Notes on a nanobody against a YdhG-like domain-containing protein

The surface covered by this nanobody is built mostly from two helices of the target, with a short loop at one edge. It mixes oily patches with charged and histidine side chains, so a binder has to offer both grease and well-placed charge. The target is a YdhG-like domain-containing protein from an unclassified member of the Chloroflexota, and the chain shown may be only one domain of it. Everything described here, the structures as well as the verdicts on binding, was computed from modelled complexes and not measured at the bench.

Target sequence: MNTHSITSGYSEEIRSLFDAARKRILDILPDCKEEWDFQAGLLGFCLADGYKGTIFTLMPAKGHVTFGFYNGGSLSDPHHLLEGTGKVHRHIKLRTVEQLNSAGFFHLLVTALDASKVRLGV

Starting nanobody sequence: QVQLVESGGGSVQPGESLRLSCQASGRIFSILMMAWYRQAPGKQRELVARIFGDGYTGYGDSAWGRFTISRDNTRNTVYLQMTSLNVEDTAVYYCNGWITPDSDPDRIYNYWGRGTQVTVSS

Structure prediction before any mutation:
């Protein structure tokens, strides 16, 4: 299987946004492991083995890319960007590259990375 | 093309203050985060302070209560005001930045300065 099988049924706009989000994560986490979950239809970004080793996820949808945050309910989110009500997972529905490039989104990415490194002992 | 240049390091006595400066130069589209790290001999590099593009600040444990990070956006310069210095603060202090250059406005890159020496001795 290759990276396009998760996004192959989506519009060019969604595939491009997915790729941009993926590149942004790899810019800040060049040594993370990418784990393609074709049954769930998502890409996980991991610093350790197992579900608790996952930091971020990307899942394409018809009108957005769901950018997931493991343990997102416990993150500092001063700009109130995170959606969802669970304590383990939260997400942001990305619809534009401008959202991805915002200072508030970058702040949240770095905060989530720091929290995950503490949690995982890395 | 983009460069980070530190200044303001030097030798001081315990209890004194010092202000470090870091100027980001080159063709810059946006600055997402600027930070100060330090590395003492035989130790790992550690975060001292950071300031995000949205103005939010964070401090490492060693800096809490004694150091202040600030920014002058008109000069693309960040400062580290250090007070109540002690011998354990002796280190090379590095400027770090996550910056989008004008030449590639869709990407972010991590830049490091060469470092500036701070020596605290009686």
């Amino acid at each position: 299987m290759n990276t396009h099988s998760i996004t192959s049924g989506y519009s060019e706009e969604i595939r491009s946004l997915f790729d941009a989000a993926r590149k942004r994560i790899l810019d800040i986490l060049p040594d993370c492991k990418e784990e393609w979950d074709f049954q769930a239809g998502l890409l996980g970004f991991c610093l350790a083995d197992g579900y608790k080793g996952t930091i971020f996820t990307l899942m394409p949808a018809k009108g957005h890319v769901t950018f997931g945050f493991y343990n997102g309910g416990s993150l500092s989110d001063p700009h109130h960007l995170l959606e969802g009500t669970g304590k383990v997972h939260r997400h942001i529905k990305l619809r534009t590259v401008e959202q991805l490039n915002s200072a508030g989104f970058f702040h949240l990415l770095v905060t989530a990375l720091d929290a995950s490194k503490v949690r995982l002992g890395v | 093309q983009v460069q980070l240049v530190e200044s303001g390091g030097g030798s001081v006595q315990p209890g004194e203050s010092l202000r470090l400066s870091c100027q980001a130069s080159g063709r810059i589209f946006s600055i997402l985060m600027m930070a100060w790290y330090r590395q003492a001999p035989g130790k790992q590099r550690e975060l001292v302070a950071r300031i995000f593009g949205d103005g939010y600040t964070g401090y490492g444990d060693s800096a809490w209560g004694r150091f202040t990070i600030s920014r002058d956006n008109t000069r693309n310069t960040v400062y580290l005001q250090m007070t109540s210095l002690n011998v354990e603060d002796t280190a090379v202090y590095y400027c770090n930045g996550w910056i989008t250059p004008d030449s590639d406005p869709d990407r972010i890159y991590n830049y490091w300065g060469r470092g500036t020496q701070v020596t605290v001795s009686s």

Residues are numbered sequentially along each chain, not by an antibody scheme. In the starting model, the target's first helix contributed R24, D27 and I28, the second contributed F106, H107, V110 and D114, and the loop contributed H79. The binder's L32 and M33 in CDR1 lay against F106. In CDR2, R50 formed a salt bridge with D114, F52 sat over F106, H107 and V110, D54 hydrogen-bonded to H79 and H107, and Y56 rested on H107. In CDR3, W98 covered D27, I28 and F106, the backbone of D106 hydrogen-bonded to R24, R107 paired with D27, and I108 touched R24, D27 and F106.

The first step was L32Y, in CDR1. The mutant was much less likely to bind, by the model. L32 had rested on the target's F106, whereas with Y32 the model could not settle on a trustworthy placement, so there are no new contacts to read. Tyrosine is bulkier than leucine, and the likeliest inference is that the space beside F106 does not easily take a large ring. The parent sequence stayed as it was.

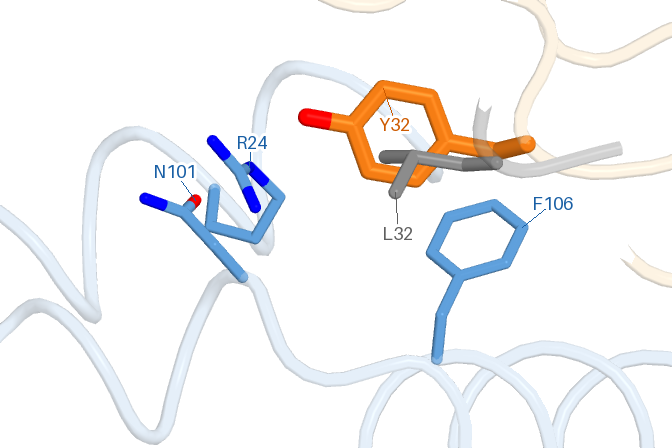
Close-up of L32Y, with the old side chain in gray, the new one in orange and the target's R24, N101 and F106 in blue. Throughout, dashed lines are the polar contacts of just the one model drawn; only those that persist from model to model count as bonds in the text.

The next step tried F52A in CDR2. It scored far below the parent sequence. F52 had covered F106, H107 and V110 on the target's second helix, and its replacement left the complex without a reliable pose. Alanine has only a methyl group to offer, probably too little to fill the area that the aromatic ring had occupied.

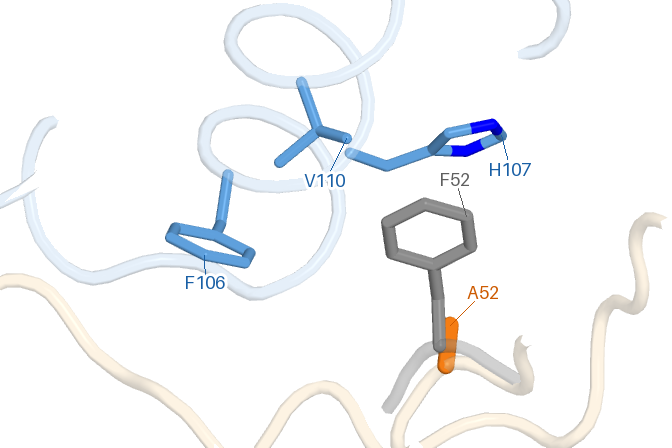
Close-up of F52A, with the variant laid onto the earlier design's pose and the target's F106, H107 and V110 drawn.

I108D followed, in CDR3, still on the starting sequence. The predicted effect was strongly negative. I108 had lain against R24, D27 and F106, and with aspartate there the model again gave no dependable arrangement. The mutation swaps an oily side chain for a negative charge close to D27, which is itself negative, so repulsion is a reasonable inference.

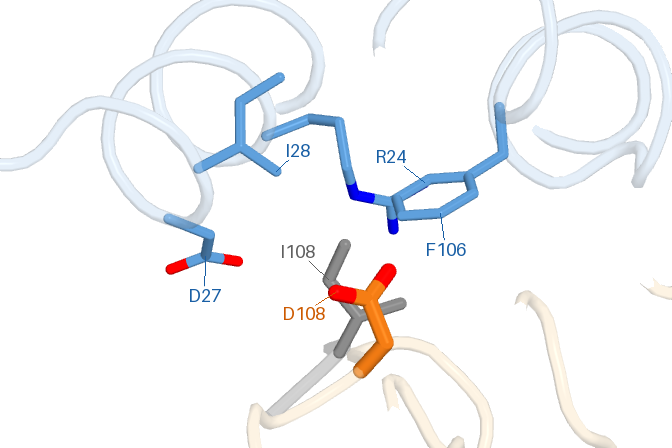
Close-up of I108D, with the variant laid onto the earlier design's pose and the target's R24, D27, I28 and F106 drawn.

Three mutations then came together: M33S/W98K/D102V. By the model, this combination was much less likely to bind than the parent sequence, and no credible pose emerged. M33 had touched F106 and W98 had covered D27, I28 and F106, while D102 had no steady contact with the target. Serine and lysine are both poor stand-ins for large oily side chains, which may explain the result, but the step cannot say how much each mutation contributed.

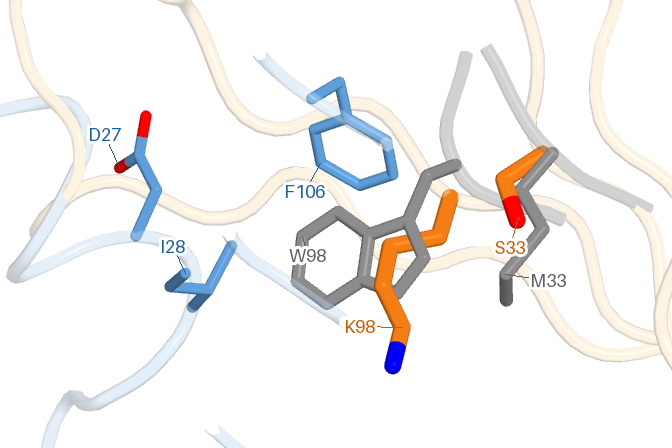
Close-up of W98K and M33S, with the variant laid onto the earlier design's pose and the target's D27, I28 and F106 drawn.

Another triple, L32F/F52L/I108Q, was tried on the same parent sequence. It scored below it, by a clear margin though not a drastic one. Here the model did produce a pose, but a shifted one. F32 reached S102 and A103 as well as F106; L52 kept H107 and V110 but lost F106; and Q108 traded its old contacts with D27 and F106 for hydrogen bonds to R24 and to the backbone of N101, while also resting on N101. Elsewhere, R50 gained contact with V110 and Y56 with T111 and D114, but D54 lost its hydrogen bond to H79. The new polar contacts apparently did not make up for the disturbed fit, and the blame cannot be divided among the three.

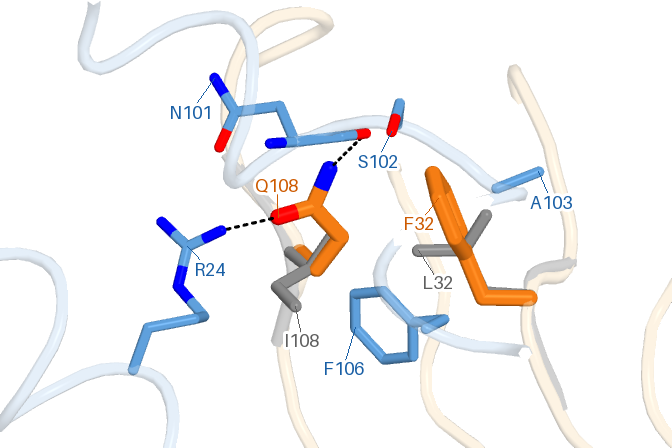
Close-up of I108Q and L32F, with the old binder laid onto the new pose and the target's R24, N101, S102, A103 and F106 drawn.

D102V was next tested by itself. The score hardly moved, and the mutation was not carried forward. Neither D102 nor V102 made a steady contact with the target, which fits a neutral result. It also suggests that D102V was not enough on its own to account for the failure of the earlier triple that contained it.

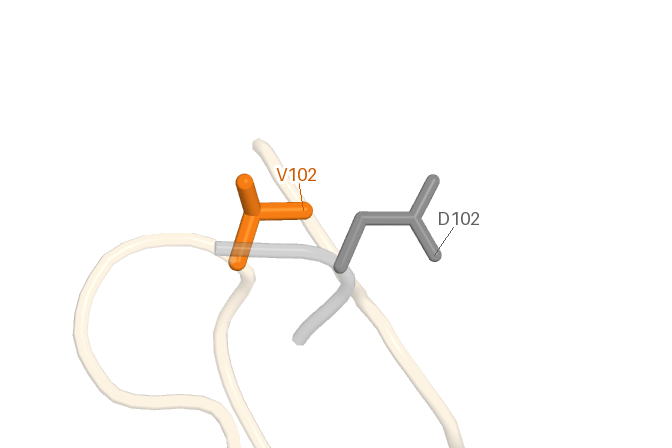
Close-up of D102V, where no target residue lies close enough to be drawn.

The following step returned to CDR1 with L32N. This time the variant was more likely to bind, by the model, and it became the new parent sequence. The contact list gives little explanation, since N32 lay against F106 just as L32 had. One cautious inference is that a compact, polar side chain suits this spot better than a bulky or purely oily one.

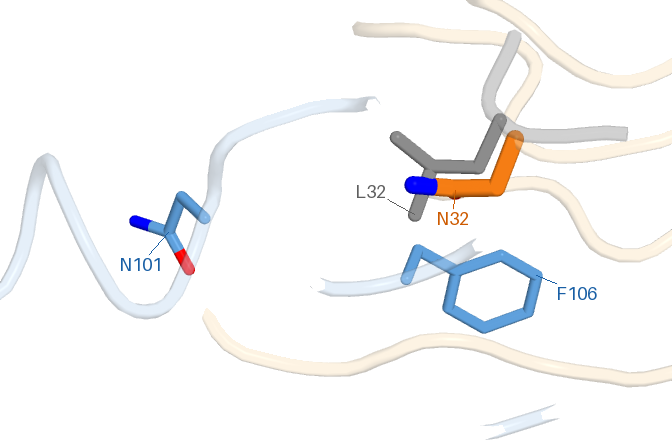
Close-up of L32N, with the target's N101 and F106 drawn.

On this N32 parent, D102P was tried in CDR3. The predicted effect was negative. Position 102 had no steady contact before or after, so any influence must have been indirect: M33 gained contact with V110, while D54 no longer rested on H79. Proline restricts the backbone, and it may have altered the loop in a way that valine at the same position did not.

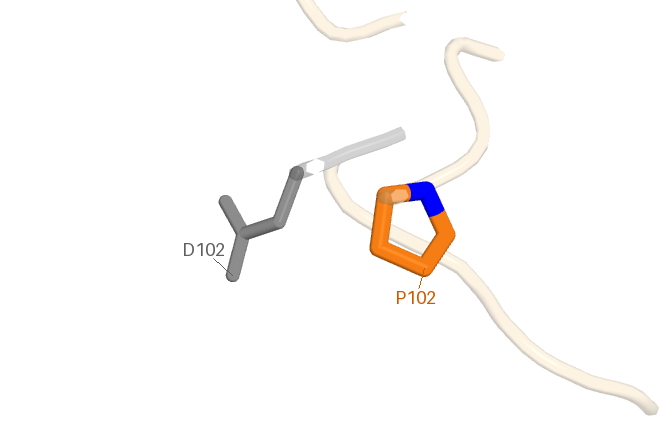
Close-up of D102P, where no target residue lies close enough to be drawn.

R50K, in CDR2, came next. The variant scored far below the parent sequence. R50 had formed a salt bridge with the target's D114, and with lysine in its place the model lost confidence in the whole pose. Lysine keeps the positive charge, so charge alone seems not to be sufficient; the larger, flatter head group of arginine probably matters here.

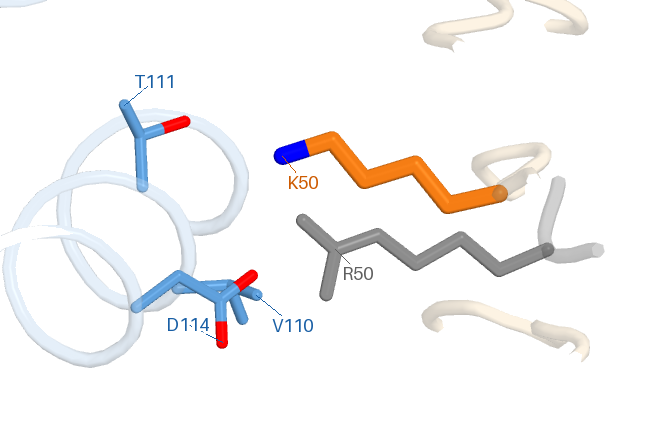
Close-up of R50K, with the target's V110, T111 and D114 drawn.

Attention then went back to position 52 with F52Y, the smallest change tried there. Even so, binding was predicted to be much less likely. In the N32 parent, F52 rested on H107 and V110; Y52 kept H107, picked up F106 and let go of V110, and D54 lost its contact with H79. The two side chains differ only by a hydroxyl, so the inference is that added polarity is unwelcome beside this oily part of the helix.

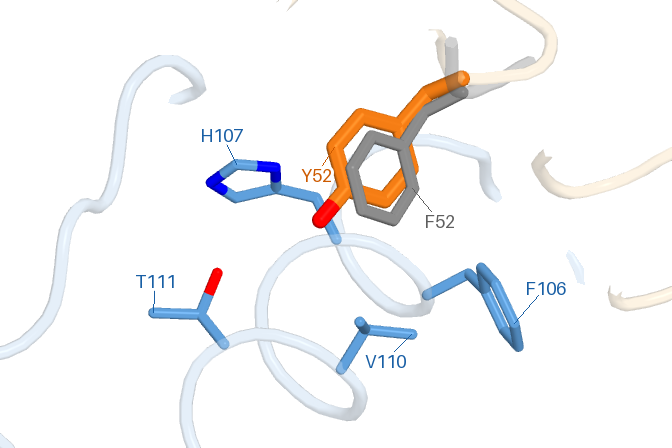
Close-up of F52Y, with the target's F106, H107, V110 and T111 drawn.

F52N was tested at the same position. It too scored far below the parent sequence, and the binder took up a different pose. N52 still touched V110 and formed a hydrogen bond to D114, but the contact with H107 was gone. A small polar side chain cannot offer the broad oily face of phenylalanine, and the new hydrogen bond evidently did not compensate in the prediction.

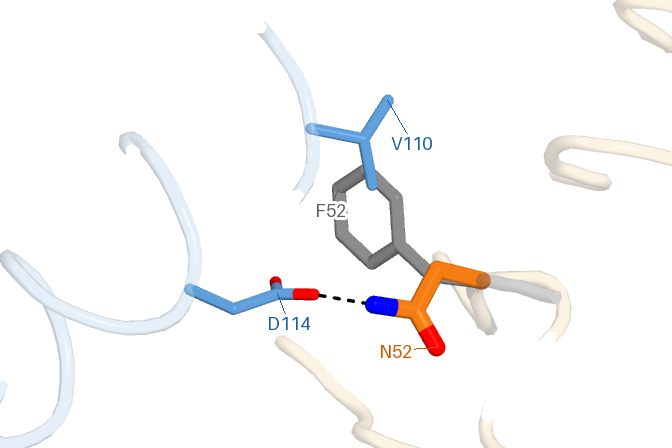
Close-up of F52N, with the old binder laid onto the new pose and the target's V110 and D114 drawn.

The next combination was N32I/W98F/N110T. It was less likely to bind than the parent sequence, by the model. I32 still lay against F106. F98 kept I28 but exchanged F106 for V110, and T110 came only marginally close to D27. R50 gained contact with V110, and D54 lost H79. Phenylalanine is smaller than tryptophan and may cover less of the surface, but with three mutations made at once that remains a suspicion.

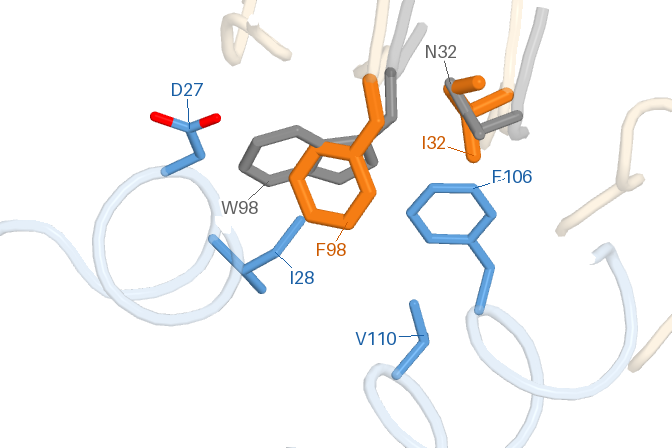
Close-up of W98F and N32I, with the target's D27, I28, F106 and V110 drawn.

D106T, in CDR3, was then made on the N32 parent. The predicted effect was positive, and T106 joined N32 in the new parent sequence. The hydrogen bond to R24 survived, as one might expect, because it is made by the binder's backbone and not by the side chain that changed. D54 also gained contact with H107. The mutation removes a negative charge, which may have helped, but the contacts do not show how.

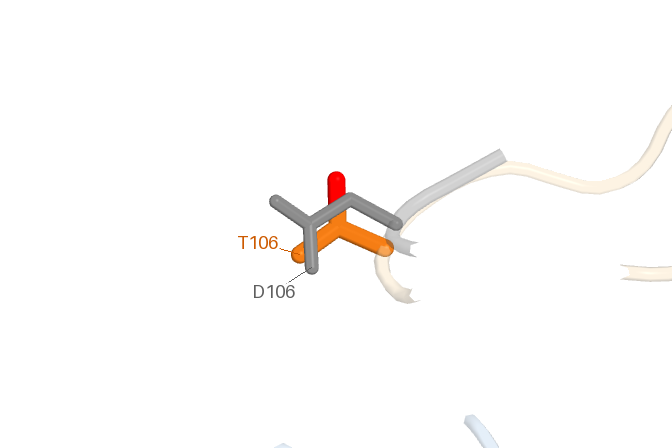
Close-up of D106T, where no target residue lies close enough to be drawn.

On that parent came Y56F/P101Y/N110K. The triple scored far below it. This is hard to read from the contacts: F56 rested on P78 and H107 exactly as Y56 had, F52 gained F106, and the side chain of K110 formed a hydrogen bond to the backbone of I28. Y101, like P101 before it, made no steady contact. Putting a large ring in place of proline may have disturbed the loop, but nothing in this step isolates that mutation.

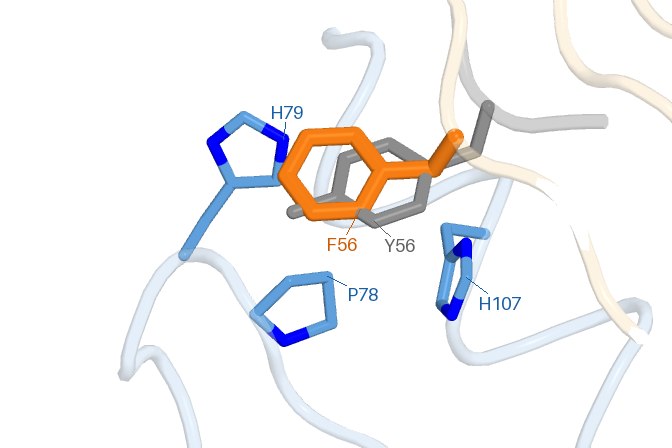
Close-up of Y56F, with the target's P78, H79 and H107 drawn.

Y56W was tried alone, again on the parent carrying N32 and T106. It was less likely to bind, by the model. W56 held on to both P78 and H107, so the direct contacts looked intact, but the backbone hydrogen bond from T106 to R24 disappeared. The larger tryptophan may have nudged the binder slightly out of place.

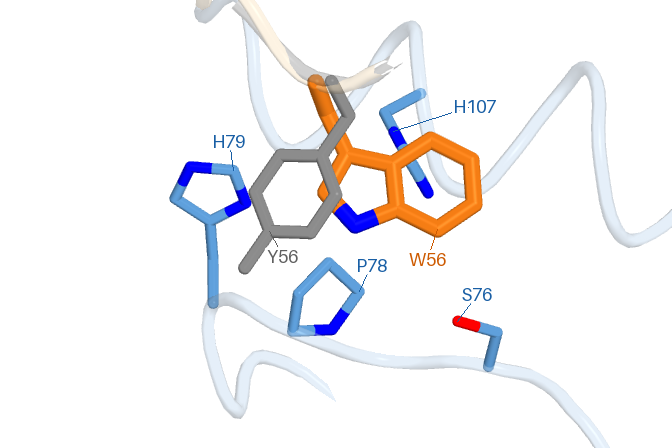
Close-up of Y56W, with the target's S76, P78, H79 and H107 drawn.

S30N/Y56F/N110K was the last step. This combination scored above the parent sequence, and all three mutations were kept. F56 again covered P78 and H107, N30 and K110 made no steady contact, and I108 gained contact with D27. Two of these mutations had also appeared in the failed triple with P101Y. That points a finger at P101Y, although S30N was new here and could have contributed, so the gain belongs to the set.

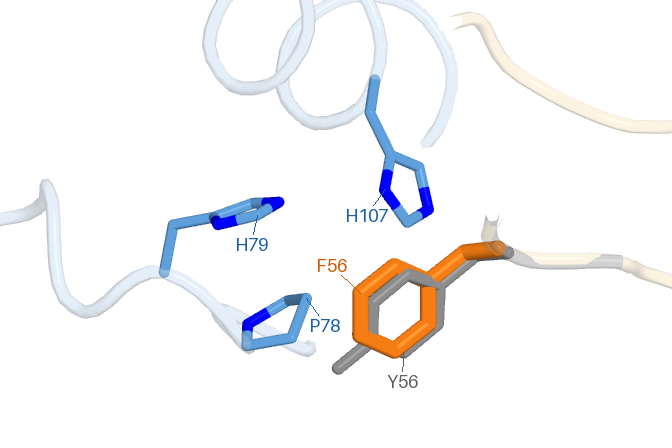
Close-up of Y56F, with the target's P78, H79 and H107 drawn.

The best design overall is therefore the starting nanobody with S30N, L32N, Y56F, D106T and N110K. It was predicted to be far better than the start, with a confidently modelled interface, though whether it really binds is unknown.

Final nanobody sequence: QVQLVESGGGSVQPGESLRLSCQASGRIFNINMMAWYRQAPGKQRELVARIFGDGFTGYGDSAWGRFTISRDNTRNTVYLQMTSLNVEDTAVYYCNGWITPDSDPTRIYKYWGRGTQVTVSS

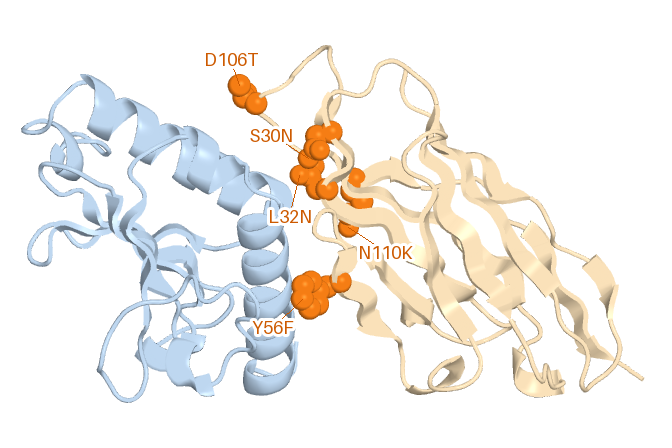
The whole final complex, with the target in pale blue, the binder in pale orange and the side chains that differ from the start shown as orange spheres.

Taken together, the predictions favor a binder that holds the second helix with an oily, aromatic CDR2 and anchors both ends of the site with charge. Position 52 wants phenylalanine: alanine, tyrosine and asparagine each failed badly alone, and leucine appeared only in a losing combination. Position 50 wants arginine facing D114, since lysine was not an adequate substitute. At position 56 an aromatic ring over P78 and H107 fits, but tryptophan was worse than tyrosine, and phenylalanine appeared in both a winning and a losing set.

In CDR3, an oily residue is favored at 108, where aspartate failed outright and glutamine was seen only in a losing trio. Tryptophan at 98, over I28 and F106, looks worth keeping, though its replacements were never tested alone. R107, paired with D27, and D54, bonded to H79 and H107, were never varied; their contacts in the final model argue for leaving them in place. Threonine is preferred to aspartate at 106, where the backbone does the bonding to R24. At position 32, beside F106, asparagine did best and tyrosine poorly. What to avoid, on this evidence, is extra bulk at 32, polarity or lost bulk at 52, negative charge at 108, and proline at 102, even though that last position never touches the target.